The binder covers a largely helical surface of a TIGR02444 family protein from Pseudomonas. This surface has a hydrophobic middle, formed by the target's N-terminal helix and by helices near its C terminus, and a rim of charged side chains. All structures and binding effects described here come from computational prediction, and none is an experimental result.

Target sequence: MCLLLCGAWLEQRGVAYTFERVQALQLLARPWRTQVVEPLRQVRVQWRTMAQQDTQLASLRERVKTLEMEAERALLMRLETLAQAWPINEGVGQYGWLEGLATEAANLDHDALQRLRVVVANT

The starting design is a 63-residue minibinder: MSRSERNARIDRIADAYLEGLARQNPERGRRMAREYRRRRARGEPAIEAFIAILMLAMPARLN

In silico complex, binder last:
């Protein structure tokens, strides 16, 4: 999801799409998602049923959801900082970001993005 | 690429994303799809509407 949002921002700003730039974003995103975001997601998922029967655990689970969101926002900030070195309004080549990032985003965020990978492959 | 072509491209991408979201959480997927369509019907460019629903779909709003 963060890679898709970043890609949409880059297209909106007119940043030229290149393979090297996509790779840089993916290399930055992959370890953060694997080591920070995904562990928080697993805790949130594991506690879902138990929290329905335990008010204290439900409260803790809401805090875990907040941490997961903050971890995603931190990733967006890191991606934005990386991308700030790239020129905006280049006029050519700003399209393709969403397609170029869709496969990696689907691999990192398996659930919601699986269908997007199919659509992108057919274009 | 024309404005119409850019919008059509983003509409297809948004539809695929929203379908995937609905498979995980049908009610959430329906809400986000309604919001996307509402923005597009008001004339909002597809890229702006898509950014808005991506922001709304942040994990803190997931079950």
């Amino acid at each position: 999801m963060c890679l898709l949002l970043c890609g949409a921002w880059l297209e909106q700003r007119g940043v030229a799409y290149t393979f090297e730039r996509v790779q840089a974003l993916q290399l930055l995103a992959r370890p953060w998602r694997t080591q920070v975001v995904e562990p928080l997601r697993q805790v949130r998922v594991q506690w879902r049923t138990m929290a329905q029967q335990d008010t204290q655990l439900a409260s803790l689970r809401e805090r875990v959801k907040t941490l997961e969101m903050e971890a995603e926002r931190a990733l967006l900030m890191r991606l934005e900082t990386l991308a700030q070195a790239w020129p905006i309004n280049e006029g050519v080549g700003q399209y393709g970001w969403l397609e170029g990032l869709a496969t990696e985003a689907a691999n990192l965020d398996h659930d919601a993005l699986q269908r997007l990978r199919v659509v992108v492959a057919n274009t | 690429m024309s404005r119409s072509e850019r919008n059509a491209r983003i509409d297809r991408i948004a539809d695929a994303y929203l379908e995937g979201l609905a498979r995980q959480n049908p009610e959430r997927g329906r809400r986000m799809a309604r919001e996307y369509r509402r923005r597009r019907a008001r004339g909002e460019p597809a890229i702006e509407a898509f950014i808005a629903i991506l922001m709304l779909a942040m994990p803190a709003r997931l079950n």

In the starting model, binder helix 1 places I13, A16 and Y17 against a patch formed by target L98, L113, L116 and V119. Salt bridges flank it, joining binder R9 to target E11 and E99 and binder E19 to target R115. Binder helix 3 lays I47, I51, L54, M55 and M58 along the target's N-terminal segment, while its F50 meets target L98. Each mutant is compared with the parent sequence, meaning the best design up to that point, and mutated positions always belong to the binder.

The first mutant changes G to S at position 20, and the modelled interface deteriorates. In the parent sequence, this helix 1 glycine only grazes target D111, A112 and R115. The mutant cannot be placed on the target with confidence, so its contacts are unknown. Glycine may allow a close approach between the helices that even a small serine side chain obstructs.

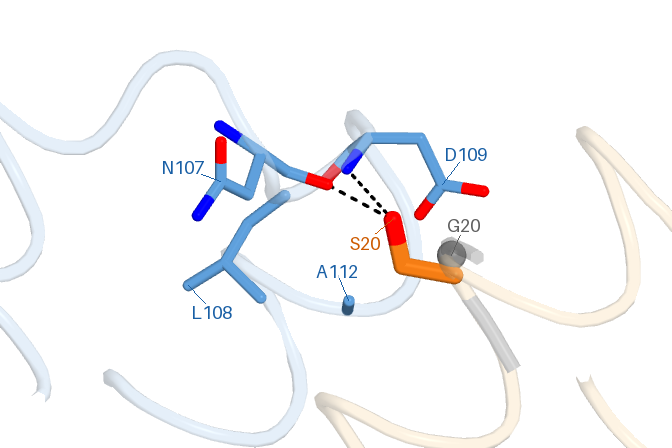
G to S at position 20 is shown near target L108, D109 and A112, with the old residue in gray, the new one in orange and target residues in blue. Each close-up shows one of several predicted models, with close polar atoms joined by dashes; only those that persist from model to model count as bonds in the text.

Mutation of I to Y at position 51 is predicted to diminish binding. The isoleucine sits in helix 3 and rests against target A8 and Q12, whereas the tyrosine mutant has no reliable bound arrangement. A plausible reading is that this spot on the target helix accommodates a compact aliphatic group better than a long aromatic one.

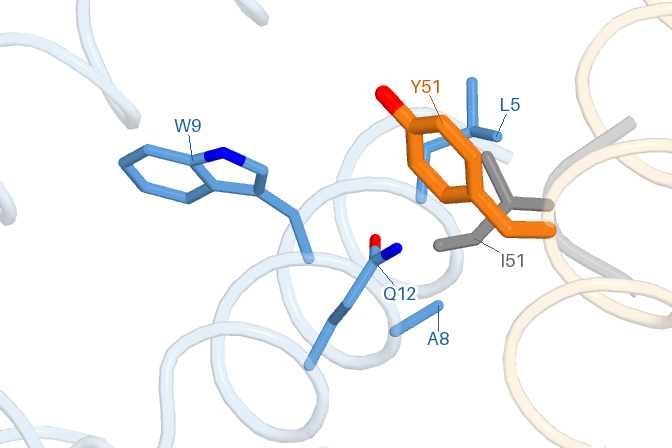
I to Y at position 51 is shown with target L5, A8, W9 and Q12.

Three mutations made together, Y to F at position 17, Q to R at position 24 and M to L at position 58, are computed to be unfavorable. In the parent sequence, Y17 contacts target L113, Q24 lies against target D111 and A112 and hydrogen bonds to the D111 backbone, and M58 touches target M1. The mutant removes a hydroxyl, replaces a neutral amide with a charge and introduces a branched side chain. Its placement is uncertain, and the loss cannot be assigned to any one change.

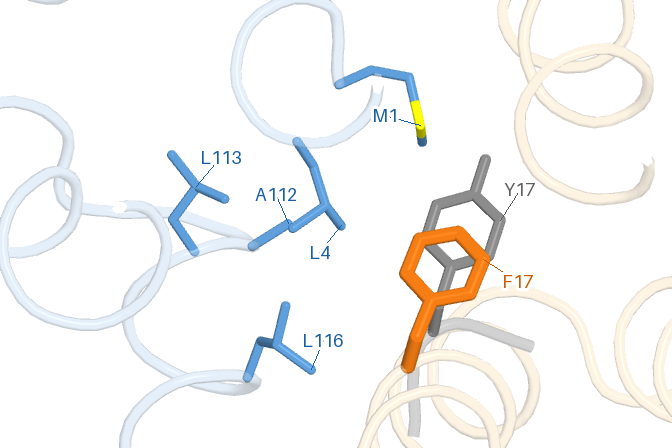
Y to F at position 17 is shown with target M1, L4, A112, L113 and L116.

With R to L at position 6, the modelled interface deteriorates sharply. The arginine, near the start of helix 1, lies against target Y95 and forms a hydrogen bond with it. No dependable binding mode emerges for the mutant. Leucine cannot make that bond, but it also puts a hydrophobic group at the edge of the site, and this result does not establish which difference matters.

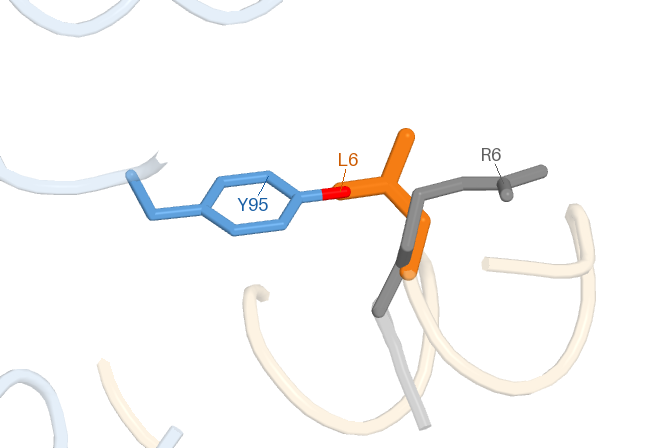
R to L at position 6 is shown beside target Y95.

A mutant combining R to Y at position 9, A to G at position 57 and L to N at position 62 is predicted to diminish binding greatly. In the parent sequence, R9 pairs with target E11 and E99. The other two residues make only glancing contact, A57 with target M1 and L62 with target R44 and K65. The mutant's position on the target is unresolved. Loss of the positive charge is a reasonable suspect, although glycine could also destabilize helix 3, and the effects are not separated.

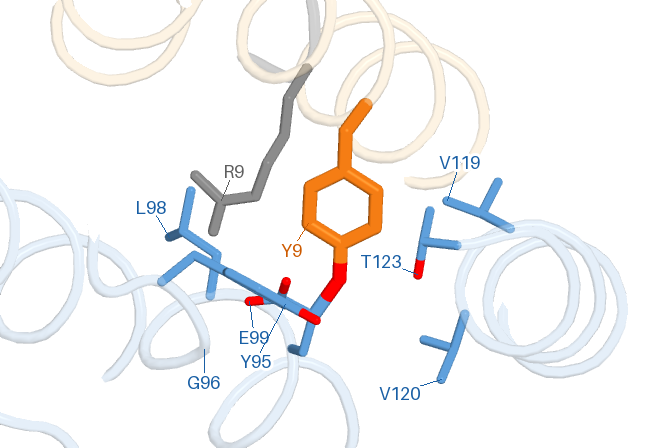
R to Y at position 9 is shown with target Y95, G96, L98, E99 and V119.

Changing L to W at position 54 is computed to be highly unfavorable. This helix 3 leucine nestles against target L4 and L5 in the hydrophobic middle of the site. The tryptophan mutant yields no trustworthy complex. Since both residues are hydrophobic, the likely problem is shape, with the indole too large for a space that leucine already fills.

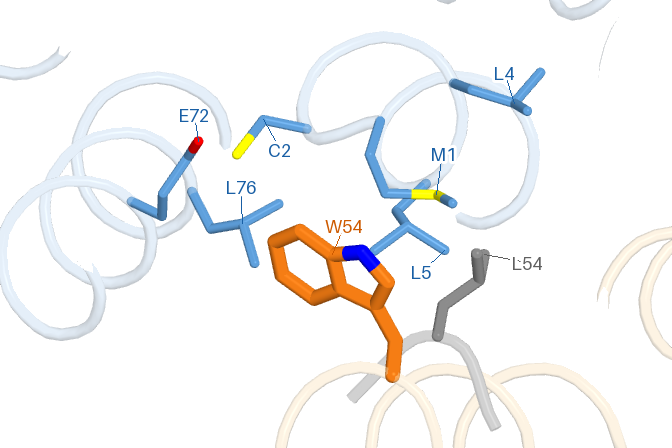
L to W at position 54 is shown with target M1, C2, L4, L5 and L76.

The modelled interface deteriorates markedly when R to F at position 6 is paired with N to E at position 63. The parent arginine contacts target Y95, and the terminal asparagine only brushes target R44 and R61. Phenylalanine could in principle stack on the tyrosine, and glutamate could pair with the arginines, but no credible bound structure supports either idea. The result resembles that for leucine at position 6, which suggests that hydrophobic residues suit this spot poorly, though the glutamate may contribute.

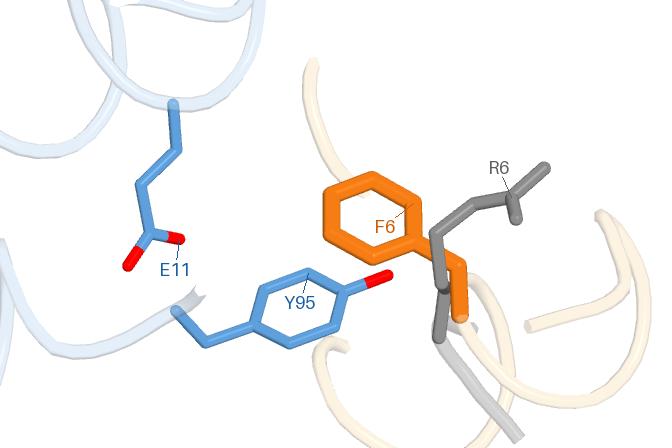
R to F at position 6 is shown with target E11 and Y95.

On its own, Y to R at position 17 is predicted to diminish binding. The tyrosine ring lies against target L113 in the parent sequence, and the mutant's docking is uncertain. Arginine probably fits this leucine-rich patch less well because it replaces a flat ring with a flexible chain whose charge needs water or an acidic partner.

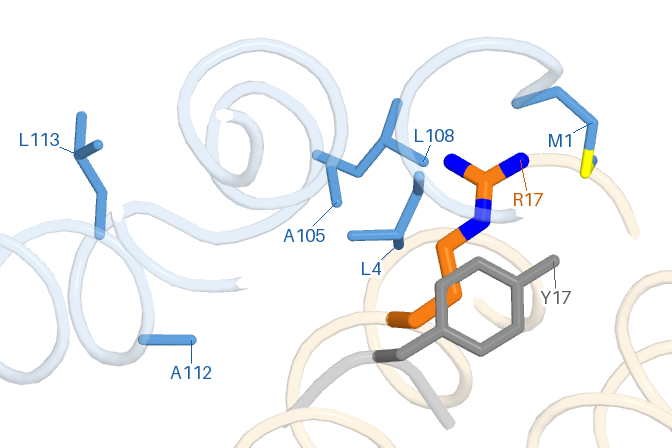
Y to R at position 17 is shown with target M1, L4, L108, A112 and L113.

The single mutation R to M at position 9 is computed to be strongly unfavorable. Methionine retains much of arginine's length but cannot form its salt bridges to target E11 and E99, and the mutant has no well-defined position on the target. Together with the earlier tyrosine-containing mutant, this suggests that the acidic pair calls for a positive charge. The parent sequence is still the starting design.

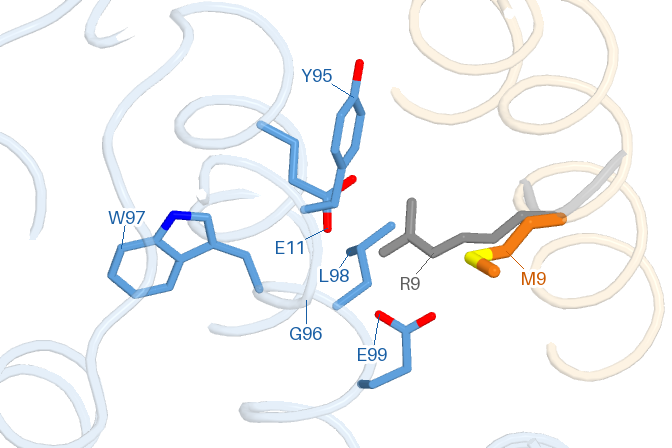
R to M at position 9 is shown with target E11, Y95, L98 and E99, with the mutant superimposed on the earlier design's pose.

With I to L at position 47, the modelled interface improves. The isoleucine in helix 3 contacts only target A8, whereas leucine keeps that contact and also reaches target E11 and Q12. Moving the branch one carbon farther from the backbone appears to fit the target helix better without adding volume. At the binder's tail, L62 now settles against target K65, and N63 gains a backbone hydrogen bond with target R61. This mutant becomes the parent sequence.

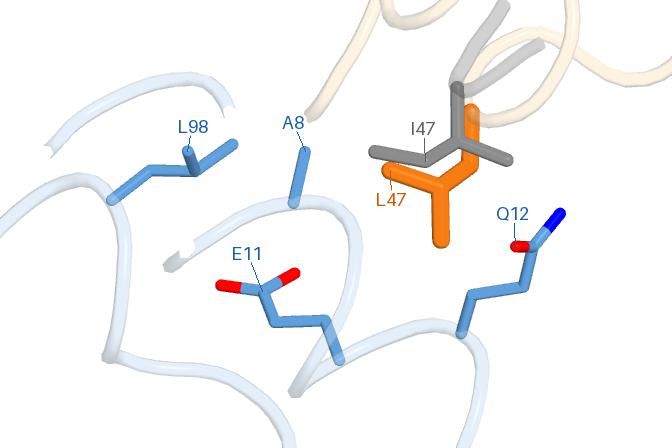
I to L at position 47 is shown with target A8, E11, Q12 and L98.

Together, M to E at position 55, P to I at position 59 and L to N at position 62 are predicted to boost binding substantially. E55 keeps the methionine's contact with target L5. I59, like the proline, only skims target M69, and it also comes near target R73. The parent L62 lies against target R44, K65, E68 and M69, but N62 retains only the R44 contact. Elsewhere, binder A57 gains contact with target M1, and binder M58 with target C2 and R73. Binder L54 loses contact with target M1, and binder R61 loses a salt bridge to target E72.

Replacing proline may regularize the end of helix 3 and seat M58 better, but none of these mutations is tested alone. Asparagine at position 62 also occurs in an earlier mutant that fares much worse, so it does not ensure a gain. All three mutations are carried forward.

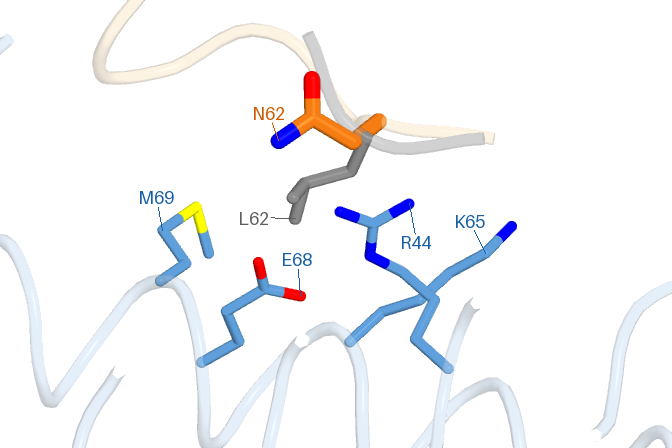
L to N at position 62 is shown with target R44, K65, E68 and M69.

The combination of R to E at position 6 and N to D at position 63 is computed to be favorable. In the current parent sequence R6 still rests on target Y95, while E6 has no persistent contact with the target. D63 preserves the asparagine's backbone hydrogen bonds with target R48 and R61, adds one with target R44, and forms a salt bridge with target K65. Binder R61 also gains contact with target T66, and binder N62 hydrogen bonds to target E68.

An acidic terminus plausibly complements this basic patch, although the two mutations share the result. Contact between position 6 and target Y95 appears dispensable here, so the earlier losses with leucine and phenylalanine may reflect their hydrophobicity. Both mutations enter the parent sequence.

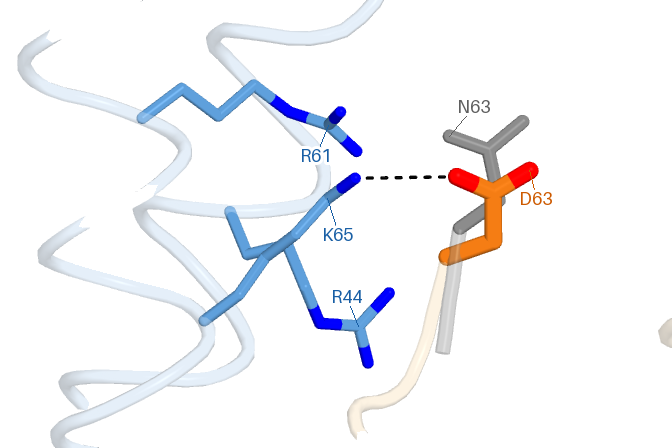
N to D at position 63 is shown with target R44, R61 and K65.

When M to L at position 58 accompanies I to A at position 59, the modelled interface deteriorates severely. M58 now spans target M1, C2, E72, R73 and L76, while leucine reaches only M1 and E72. A59 remains at the fringe of target M69 and no longer approaches target R73. Binder Y17 loses its contact with target L113, Q24 loses its contact with target A112, and binder R61 loses its hydrogen bond to the backbone of target E62. A new contact between binder R12 and target V119 and a restored salt bridge between binder R61 and target E72 do not compensate. Methionine's longer, flexible chain probably suits this recess better, though both mutants containing L58 carry other changes.

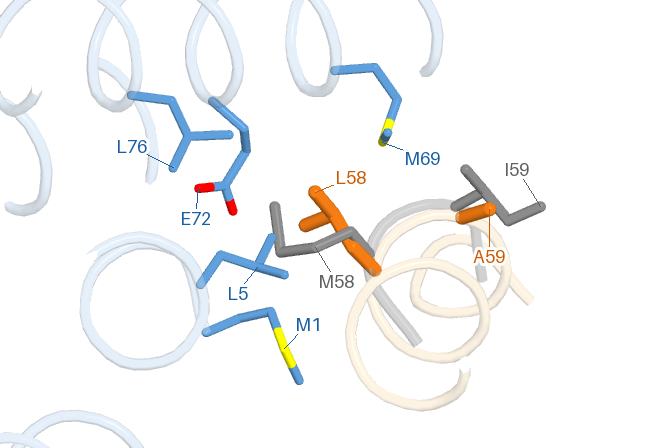
M to L at position 58 and I to A at position 59 are shown with target M1, L5, M69, E72 and L76, with the parent binder superimposed on the mutant's pose.

A to D at position 57 is predicted to diminish binding considerably. Both residues touch target M1, but aspartate brings a charge against that nonpolar side chain. Binder Y17 gains a contact with target M1, while neighboring M58 loses target C2 and R73, and Q24 loses target A112. The carboxylate may be costly to bury and may disturb the seating of helix 3.

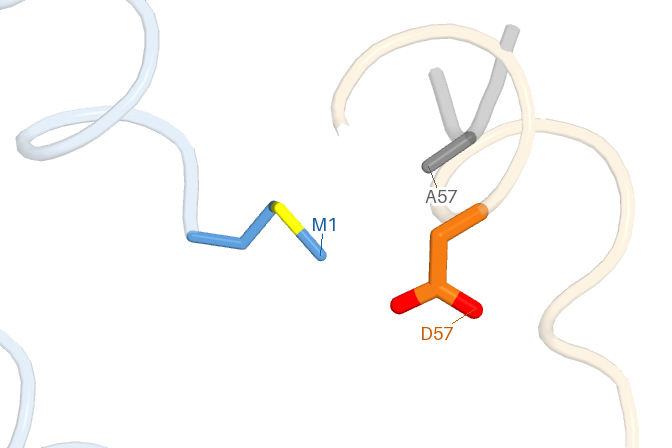
A to D at position 57 is shown beside target M1.

The mutation I to W at position 51 is computed to be very unfavorable. In the current parent sequence the isoleucine fits against target A8, W9 and Q12, and with tryptophan no convincing complex is obtained. This agrees with the tyrosine result and supports the inference that the position has little room for an aromatic ring.

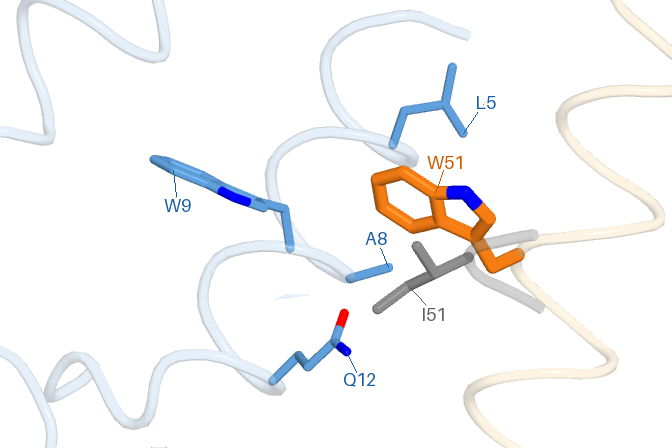
I to W at position 51 is shown with target L5, A8, W9 and Q12.

For Y to W at position 17 combined with A to V at position 60, the modelled interface deteriorates steeply. The parent Y17 contacts target L113, and A60, in the tail, only lightly meets target M69. Both replacements add bulk, but the mutant cannot be positioned reliably, and contacts do not reveal which is responsible. None of the mutants that replace Y17 matches its parent sequence.

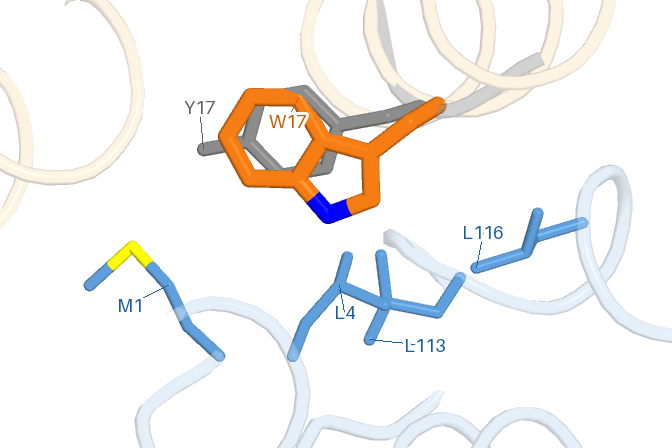
Y to W at position 17 is shown with target M1, L4, L113 and L116, with the mutant superimposed on the earlier design's pose.

The best design overall carries E6, L47, E55, I59, N62 and D63. It is predicted to bind far better than the starting design, and its interface is modelled with confidence.

Final sequence: MSRSEENARIDRIADAYLEGLARQNPERGRRMAREYRRRRARGEPALEAFIAILELAMIARND

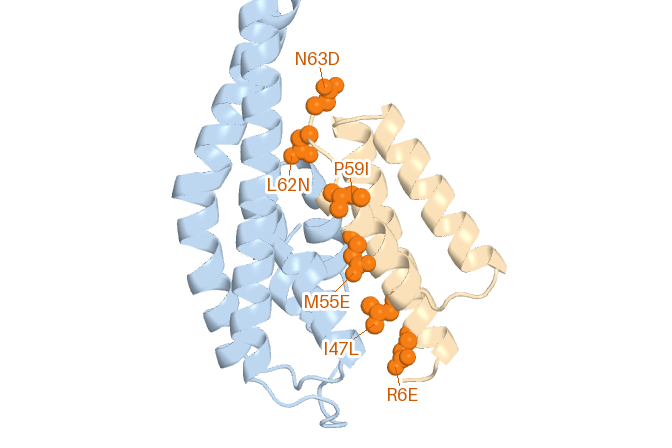
The final complex is shown with the target in pale blue, the binder in pale orange and the side chains that differ from the start as orange spheres.

Against this target, the predictions favor a closely fitted hydrophobic center with complementary charges at its edges. On helix 1, they favor arginine at position 9 for target E11 and E99, tyrosine at 17 for target L113, and glycine at 20. Binder I13, A16, E19 and F50 also carry the modelled interface, meeting target L98, R115, L116 and V119, but they are never varied. On helix 3, the preferred side chains are leucine at 47 and 54, isoleucine at 51, alanine at 57 and probably methionine at 58. Binder E55 lies against target L5 and hydrogen bonds to target W9 in the final model.

The favored tail is polar, with binder R61 pairing with target E62, N62 bonding to target E68, and D63 engaging target R44, R48, R61 and K65, although these residues are not assessed individually. The predictions argue against aromatic bulk at positions 51 and 54, arginine at 17, aspartate at 57, hydrophobic residues at 6, and loss of the positive charge at 9.